The target was a surface-adhesin protein E-like domain-containing protein from Melioribacter. Its site comprised strands bearing aliphatic and aromatic side chains, the adjoining loops and a short stretch of helix.

Target sequence: MLILVYIIQIILPLFQSDSENWVPVENYREGKLYVDASSLKKFDDDYYVWVLEEHDPPVKIESIDKKIYKTKTYFVINKPSKRYSIIQIIFYDINNNVLKSYSYNISEQVKYTSPILEGSKIESVMIQCIMLTDVRKPTNN

Starting minibinder, 66 residues: MPRPLNEVEALYAHALILEAENEGKVSAEGVNKFIWLLAARTKPDSDAEPDLDLAARLVKEFVESQ

Predicted starting complex, target first:
Amino acid sequence: MLILVYIIQIILPLFQSDSENWVPVENYREGKLYVDASSLKKFDDDYYVWVLEEHDPPVKIESIDKKIYKTKTYFVINKPSKRYSIIQIIFYDINNNVLKSYSYNISEQVKYTSPILEGSKIESVMIQCIMLTDVRKPTNN
Amino acid sequence: MPRPLNEVEALYAHALILEAENEGKVSAEGVNKFIWLLAARTKPDSDAEPDLDLAARLVKEFVESQ
């Protein structure tokens, strides 16, 4: 799969300029949660990562009679402080149409305000980011 | 004594308070205060069915109290 994905990215530039690589979060047991290994970046002590969550059953917003089937969130995660913030969040319907999208200009005052709670999804995401960046295995796949 | 929030409710409320800041309805200090109140009310292992309108109401009430 990985070799084929890389080859497709090179051969099909007209249809796919960037490749996503959704890696399951190994320490998460209650749903489908993934990090995009292709977008994962580490700057100093910060991880910047897209996270995908698939909702089954979908999450209903009753006031507008809509259902969220997938959520993509762009996080900044700081391991030393065990804090994070949200840079962008996108909610999708069953057909992958955008229901709502939020983008934020993260100030220094807000960037690291959210604590990473023990047992939380974001804690599992942070652990996965560490595994993907601290384990460098230059296999040819 | 409202029930603890689950993680999807907390994420939605987090998104909404940041949007309120972008709209000038709450200061960065207010965002930080709300996020800490949110963390205190969140139970990551909750199995409650998500109610995103509850999350939206909590944000609205906080913003209006500022």

The binder's first helix lay across target Ile86, Ile89, Phe91 and Tyr104. Its second followed the target loop around Thr113, and its third met the loop around Ile61. All structures and binding effects described here were computed and would have to be checked by experiment.

The first design changed binder leucine 11 to isoleucine, and predicted binding was about the same. Leu11, in the first helix, had touched target Ile86 and Ile89, whereas Ile11 met Phe75, Tyr84 and Ile86. This apparently even exchange of hydrophobic contacts was not kept.

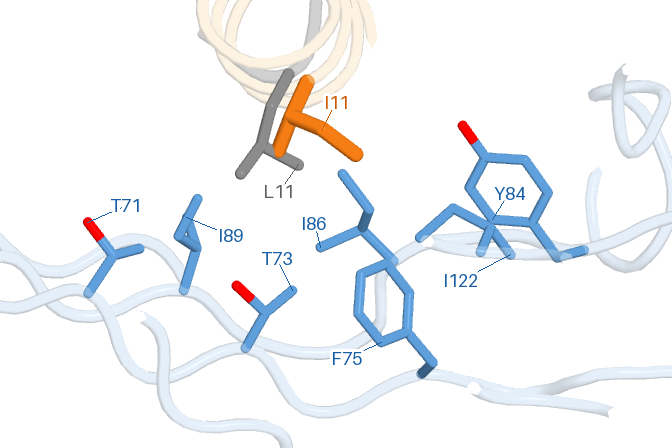
Leucine 11 to isoleucine near target Phe75, Tyr84, Ile86 and Ile89, with the old side chain gray, the new one orange and target residues blue. Each close-up shows one of several predicted models, with close polar atoms joined by dashes; the discussion ignores those that don't recur across predictions.

Mutating alanine 39 to lysine made the modelled interaction much weaker. The small second-helix alanine had rested on target Pro115, while lysine formed a salt bridge with target Glu62 in a different binding arrangement. The long side chain probably did not fit against the proline.

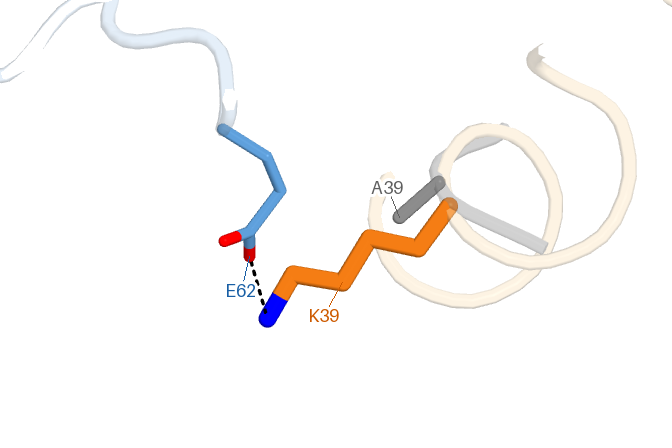
Alanine 39 to lysine near target Glu62, with the old binder superimposed on the new pose.

With glutamate 7 to histidine and alanine 39 to proline, the design was predicted to bind far worse and could not be placed reliably. Binder Glu7 had lain against target Ser120 and Lys121, hydrogen bonding to the latter's backbone. Losing that bond or distorting the second helix with proline could have been responsible.

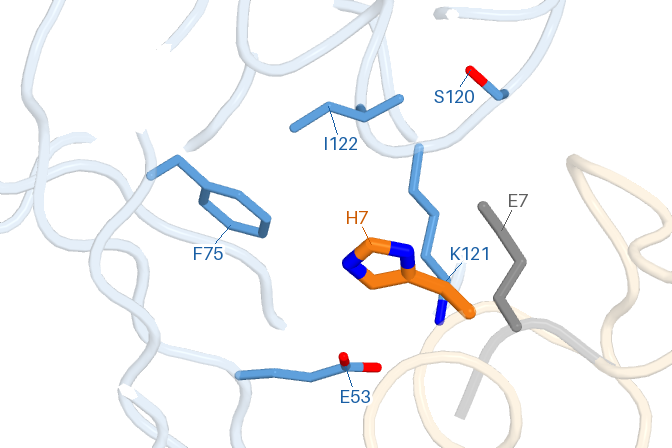
Glutamate 7 to histidine beside target Ser120, Lys121 and Ile122.

Leucine 18 to glutamate sharply weakened the modelled interaction, leaving no dependable complex. Leu18, in the first helix, had packed against target Tyr104, and a carboxylate was probably costly to bury beside that ring.

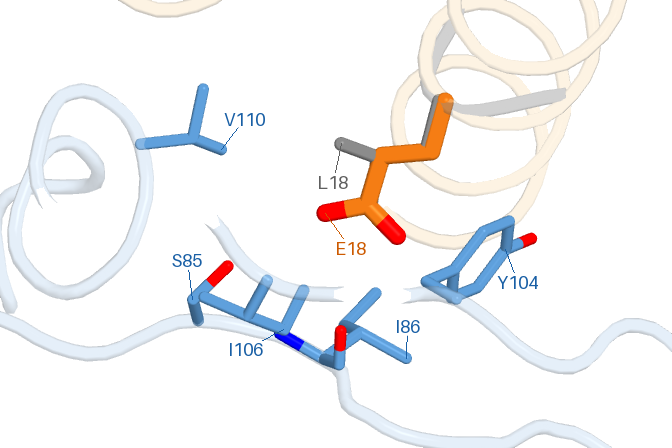
Leucine 18 to glutamate, overlaid on the earlier pose, near target Ile86, Tyr104 and Val110.

Predicted binding also fell steeply with aspartate 53 to isoleucine, and the binder's position became uncertain. Although close to the like charge of target Glu62, this third-helix aspartate had hydrogen bonded to the backbone and side chain of target Ser63. An isoleucine side chain cannot make such bonds, which may explain the loss.

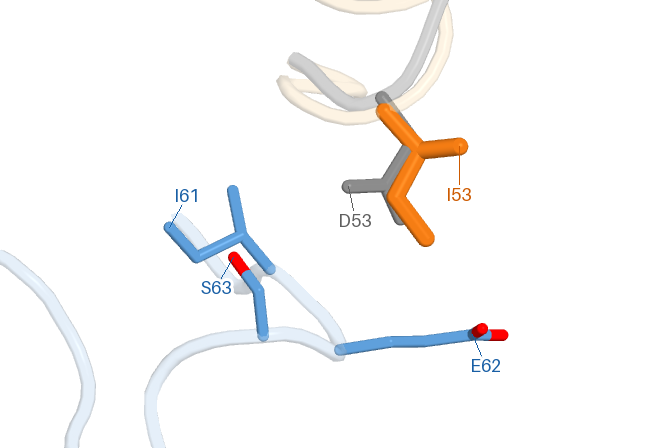
Aspartate 53 to isoleucine beside target Ile61, Glu62 and Ser63.

The next design combined glutamate 7 to isoleucine, leucine 18 to serine and aspartate 53 to lysine, and was predicted to bind far worse. No reliable arrangement emerged. The original residues had engaged target Lys121, Tyr104 and Ser63, respectively, so any of the mutations could have contributed.

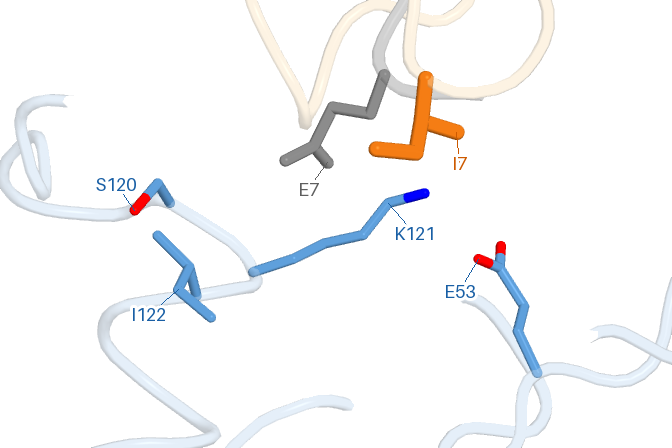
Glutamate 7 to isoleucine near target Glu53, Ser120 and Lys121.

Together, leucine 11 to glutamine, proline 44 to tyrosine and proline 50 to isoleucine greatly weakened the modelled interaction and left its geometry unresolved. Glutamine put a polar group at a hydrophobic contact. The prolines, which had touched target Leu117 and Ser120 and target Val59, respectively, may also have stiffened the binder's loop. The starting sequence remained the best design so far.

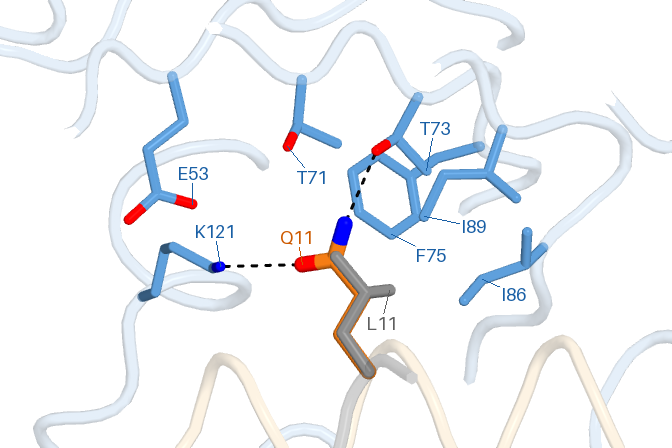
Leucine 11 to glutamine among target Phe75, Ile86 and Ile89.

Alanine 15 to glycine with alanine 28 to arginine strengthened the modelled interaction, and both were carried forward. The backbone of binder Ala15 had hydrogen bonded to target Tyr104, while Gly15 only grazed Ile89 and Tyr102. In the second helix, position 28 exchanged target Gln109 for Tyr104 and Val110. Elsewhere, binder Leu11 lost target Ile86 and binder Trp36 lost target Pro115. Either the room left by glycine or the reach of arginine might have helped.

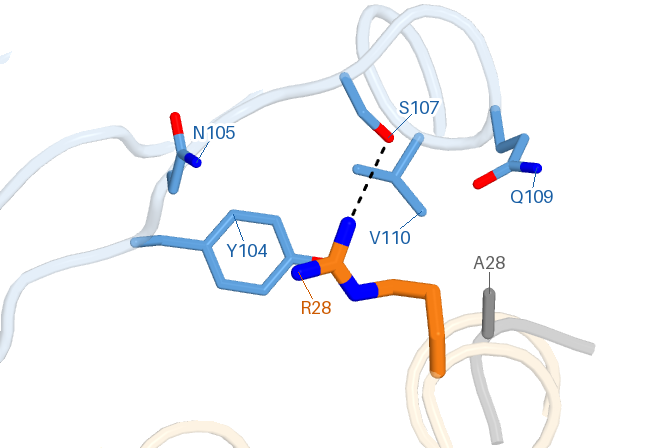
Alanine 28 to arginine near target Tyr104, Gln109 and Val110.

Changing tryptophan 36 to aspartate improved predicted binding and gave a new best design so far. By then the second-helix tryptophan had no consistent target partner. Aspartate merely brushed target Thr113, and binder Ile35 lost its contact with target Ser114, so the contacts did not explain the gain.

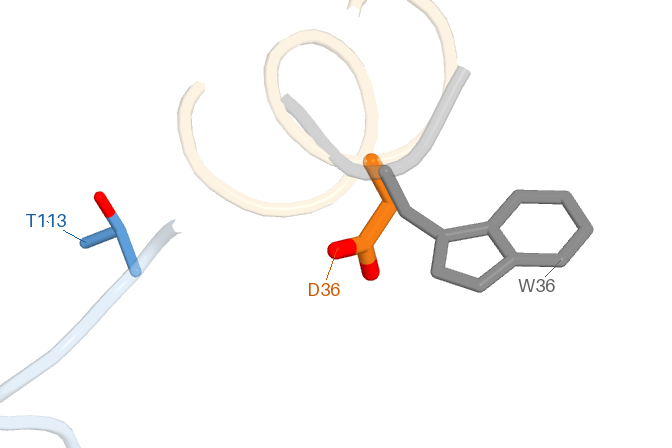
Tryptophan 36 to aspartate beside target Thr113.

On that background, valine 8 to glutamate and tyrosine 12 to histidine made predicted binding far worse, with no trustworthy placement. In the first helix, Val8 had touched target Val59, and Tyr12 had lain against target Ile61, Ile68, Phe91 and Lys100. More polar replacements presumably suited this largely hydrophobic patch poorly.

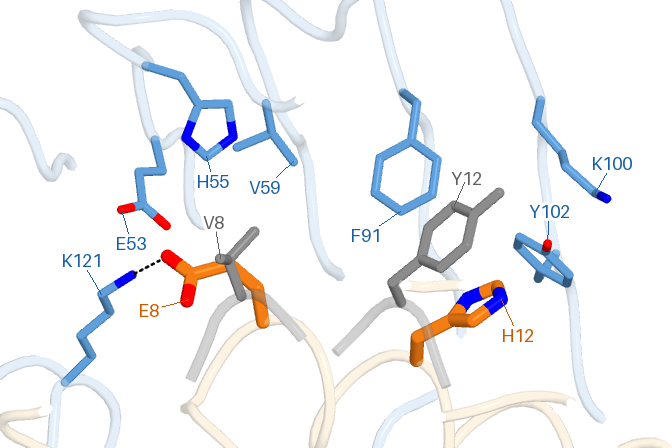
Tyrosine 12 to histidine and valine 8 to glutamate near target Val59, Phe91 and Lys100.

A design with leucine 11 to isoleucine, arginine 28 to alanine and threonine 42 to valine was predicted to bind better, becoming the best design so far. The binder shifted, and position 11 moved from target Ile89 and Phe91 to Phe75 and Ile86. Ala28 returned to target Gln109, giving up arginine's contacts with Tyr104 and the Asn105 backbone, while loop residue Val42 kept threonine's contact with target Leu117. Binder Tyr12 gained a hydrogen bond to target Tyr102 but lost Ile68. Ile11 alone had made little difference earlier, and no single mutation could be credited here.

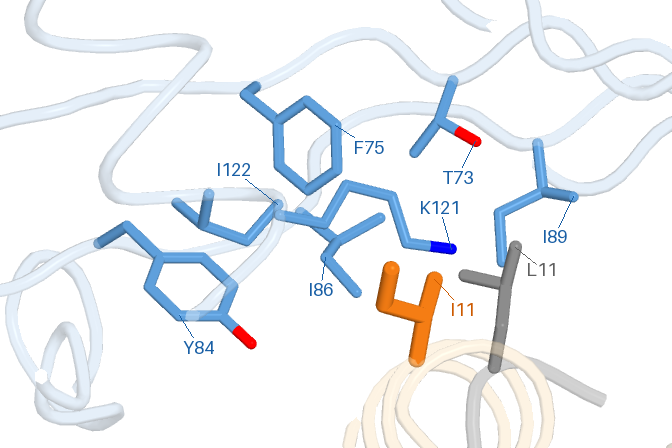
Leucine 11 to isoleucine among target Phe75, Ile86 and Ile89.

The modelled interaction became much weaker with alanine 28 to serine and leucine 52 to proline, and no clear complex was obtained. Binder Ala28 had touched target Gln109, and Leu52 had nestled against target Val59, Ile61 and Phe91. Proline plausibly disrupted both that packing and the third helix, though serine may have contributed.

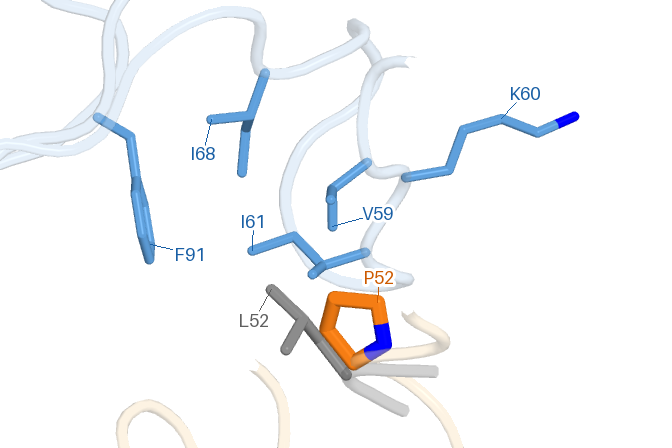
Leucine 52 to proline near target Val59, Ile61 and Phe91.

Valine 8 to asparagine left predicted binding essentially unchanged and was not retained. Packing against target His55 gave way to hydrogen bonds with target Glu53 and Lys121, and binder Glu7 gained one to the target Ile122 backbone. The new bonds may only have repaid the cost of removing water from polar groups.

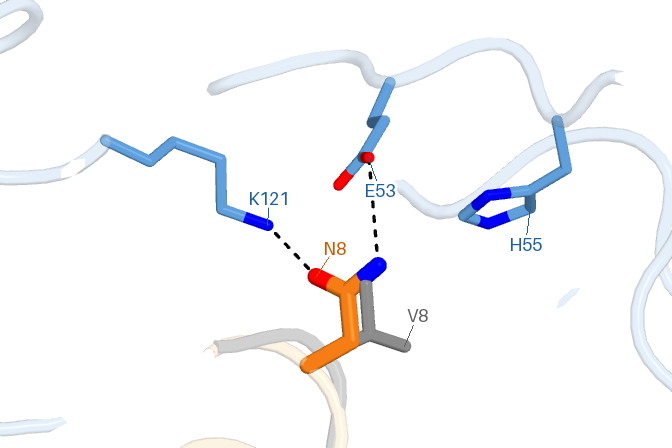
Valine 8 to asparagine beside target Glu53, His55 and Lys121.

Combining glutamate 7 to lysine, leucine 18 to tyrosine and valine 31 to isoleucine greatly reduced predicted binding, and the binder found no convincing position. Lysine reversed the charge next to target Lys121. Binder Leu18 had fitted among target Ile86, Tyr104, Ile106 and Val110, sharing the last with binder Val31, so larger residues may have crowded this region.

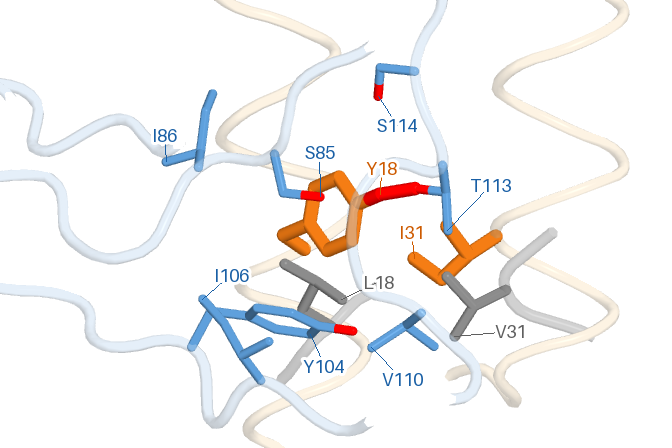
Leucine 18 to tyrosine and valine 31 to isoleucine near target Ile86, Tyr104, Ile106 and Val110.

With valine 8 to asparagine, glycine 15 to alanine and leucine 52 to phenylalanine, the design was predicted to bind worse. Asn8 repeated its hydrogen bonds, Ala15 touched target Ile89 and regained the bond to Tyr104, and Phe52 kept leucine's partners. Since Asn8 alone had been neutral, added bulk at position 15 or 52 was the likelier cause.

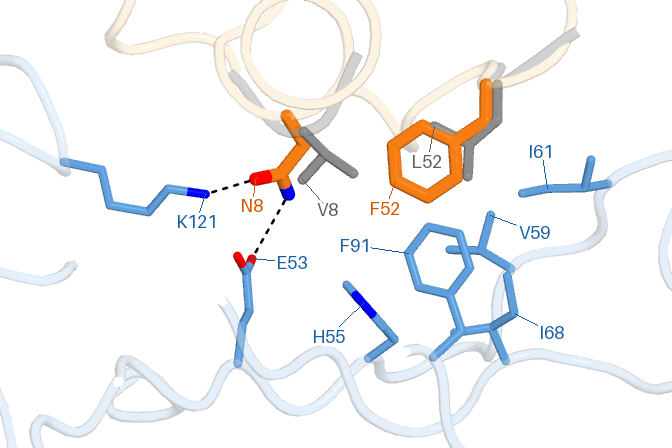
Leucine 52 to phenylalanine and valine 8 to asparagine near target Glu53, Val59, Ile61, Phe91 and Lys121.

Tyrosine 12 to phenylalanine, histidine 14 to leucine and isoleucine 35 to glutamate gave a far weaker modelled interaction of uncertain structure. The mutations removed the hydroxyl that probably bonded to target Tyr102 and the imidazole that engaged target Ser85 and Ser114. They also placed a charge where binder Ile35 had packed against target Thr113 and Ser114. These effects could not be separated.

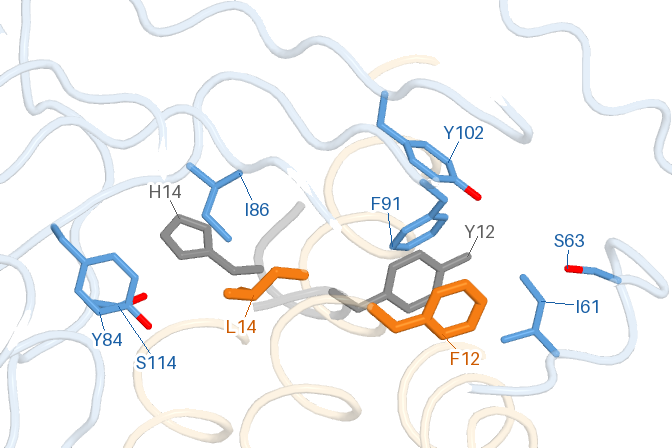
Histidine 14 to leucine and tyrosine 12 to phenylalanine near target Ile86, Phe91, Tyr102 and Ser114.

Mutating glutamate 7 to proline made predicted binding much worse, with no credible placement. Proline lacks a carboxylate to accept a hydrogen bond from the target Lys121 backbone, and it may also have disturbed the binder's first helix.

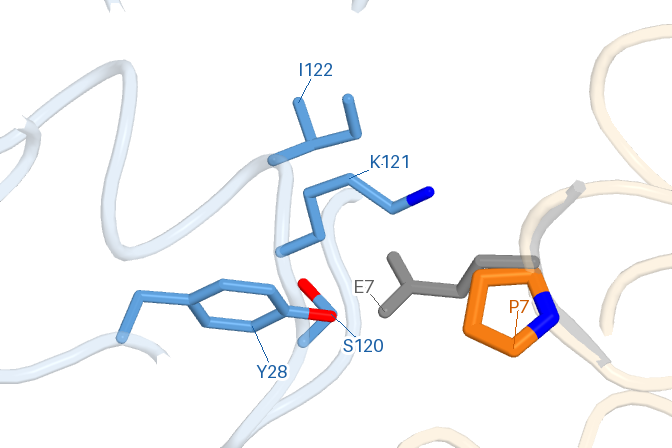
Glutamate 7 to proline, overlaid on the earlier pose, beside target Ser120, Lys121 and Ile122.

The best design overall carried leucine 11 to isoleucine, alanine 15 to glycine, tryptophan 36 to aspartate and threonine 42 to valine. It was predicted to bind far better than the start, with a confidently modelled interface.

Final sequence: MPRPLNEVEAIYAHGLILEAENEGKVSAEGVNKFIDLLAARVKPDSDAEPDLDLAARLVKEFVESQ

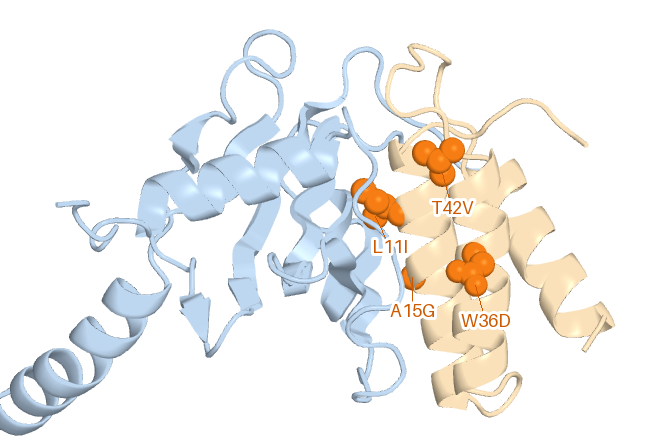
The final complex, with the target pale blue, the binder pale orange and side chains that differ from the start as orange spheres.

Overall, the predictions favored a binder that covered the target's hydrophobic strands and neighboring loops with aliphatic side chains at positions 11, 18 and 52 and tyrosine at 12. Binder Glu7, His14, Asn22, Asn32 and Asp53 supplied hydrogen bonds, although among these only Glu7 and Asp53 were tested alone. The predictions also favored a small residue at 39 against target Pro115, aspartate over tryptophan at 36, and possibly glycine at 15. They disfavored charge at 18 or 39 and replacement of Glu7 or Asp53. Every design that put proline into a helix fared poorly, and extra hydrogen bonds at position 8 brought no predicted gain.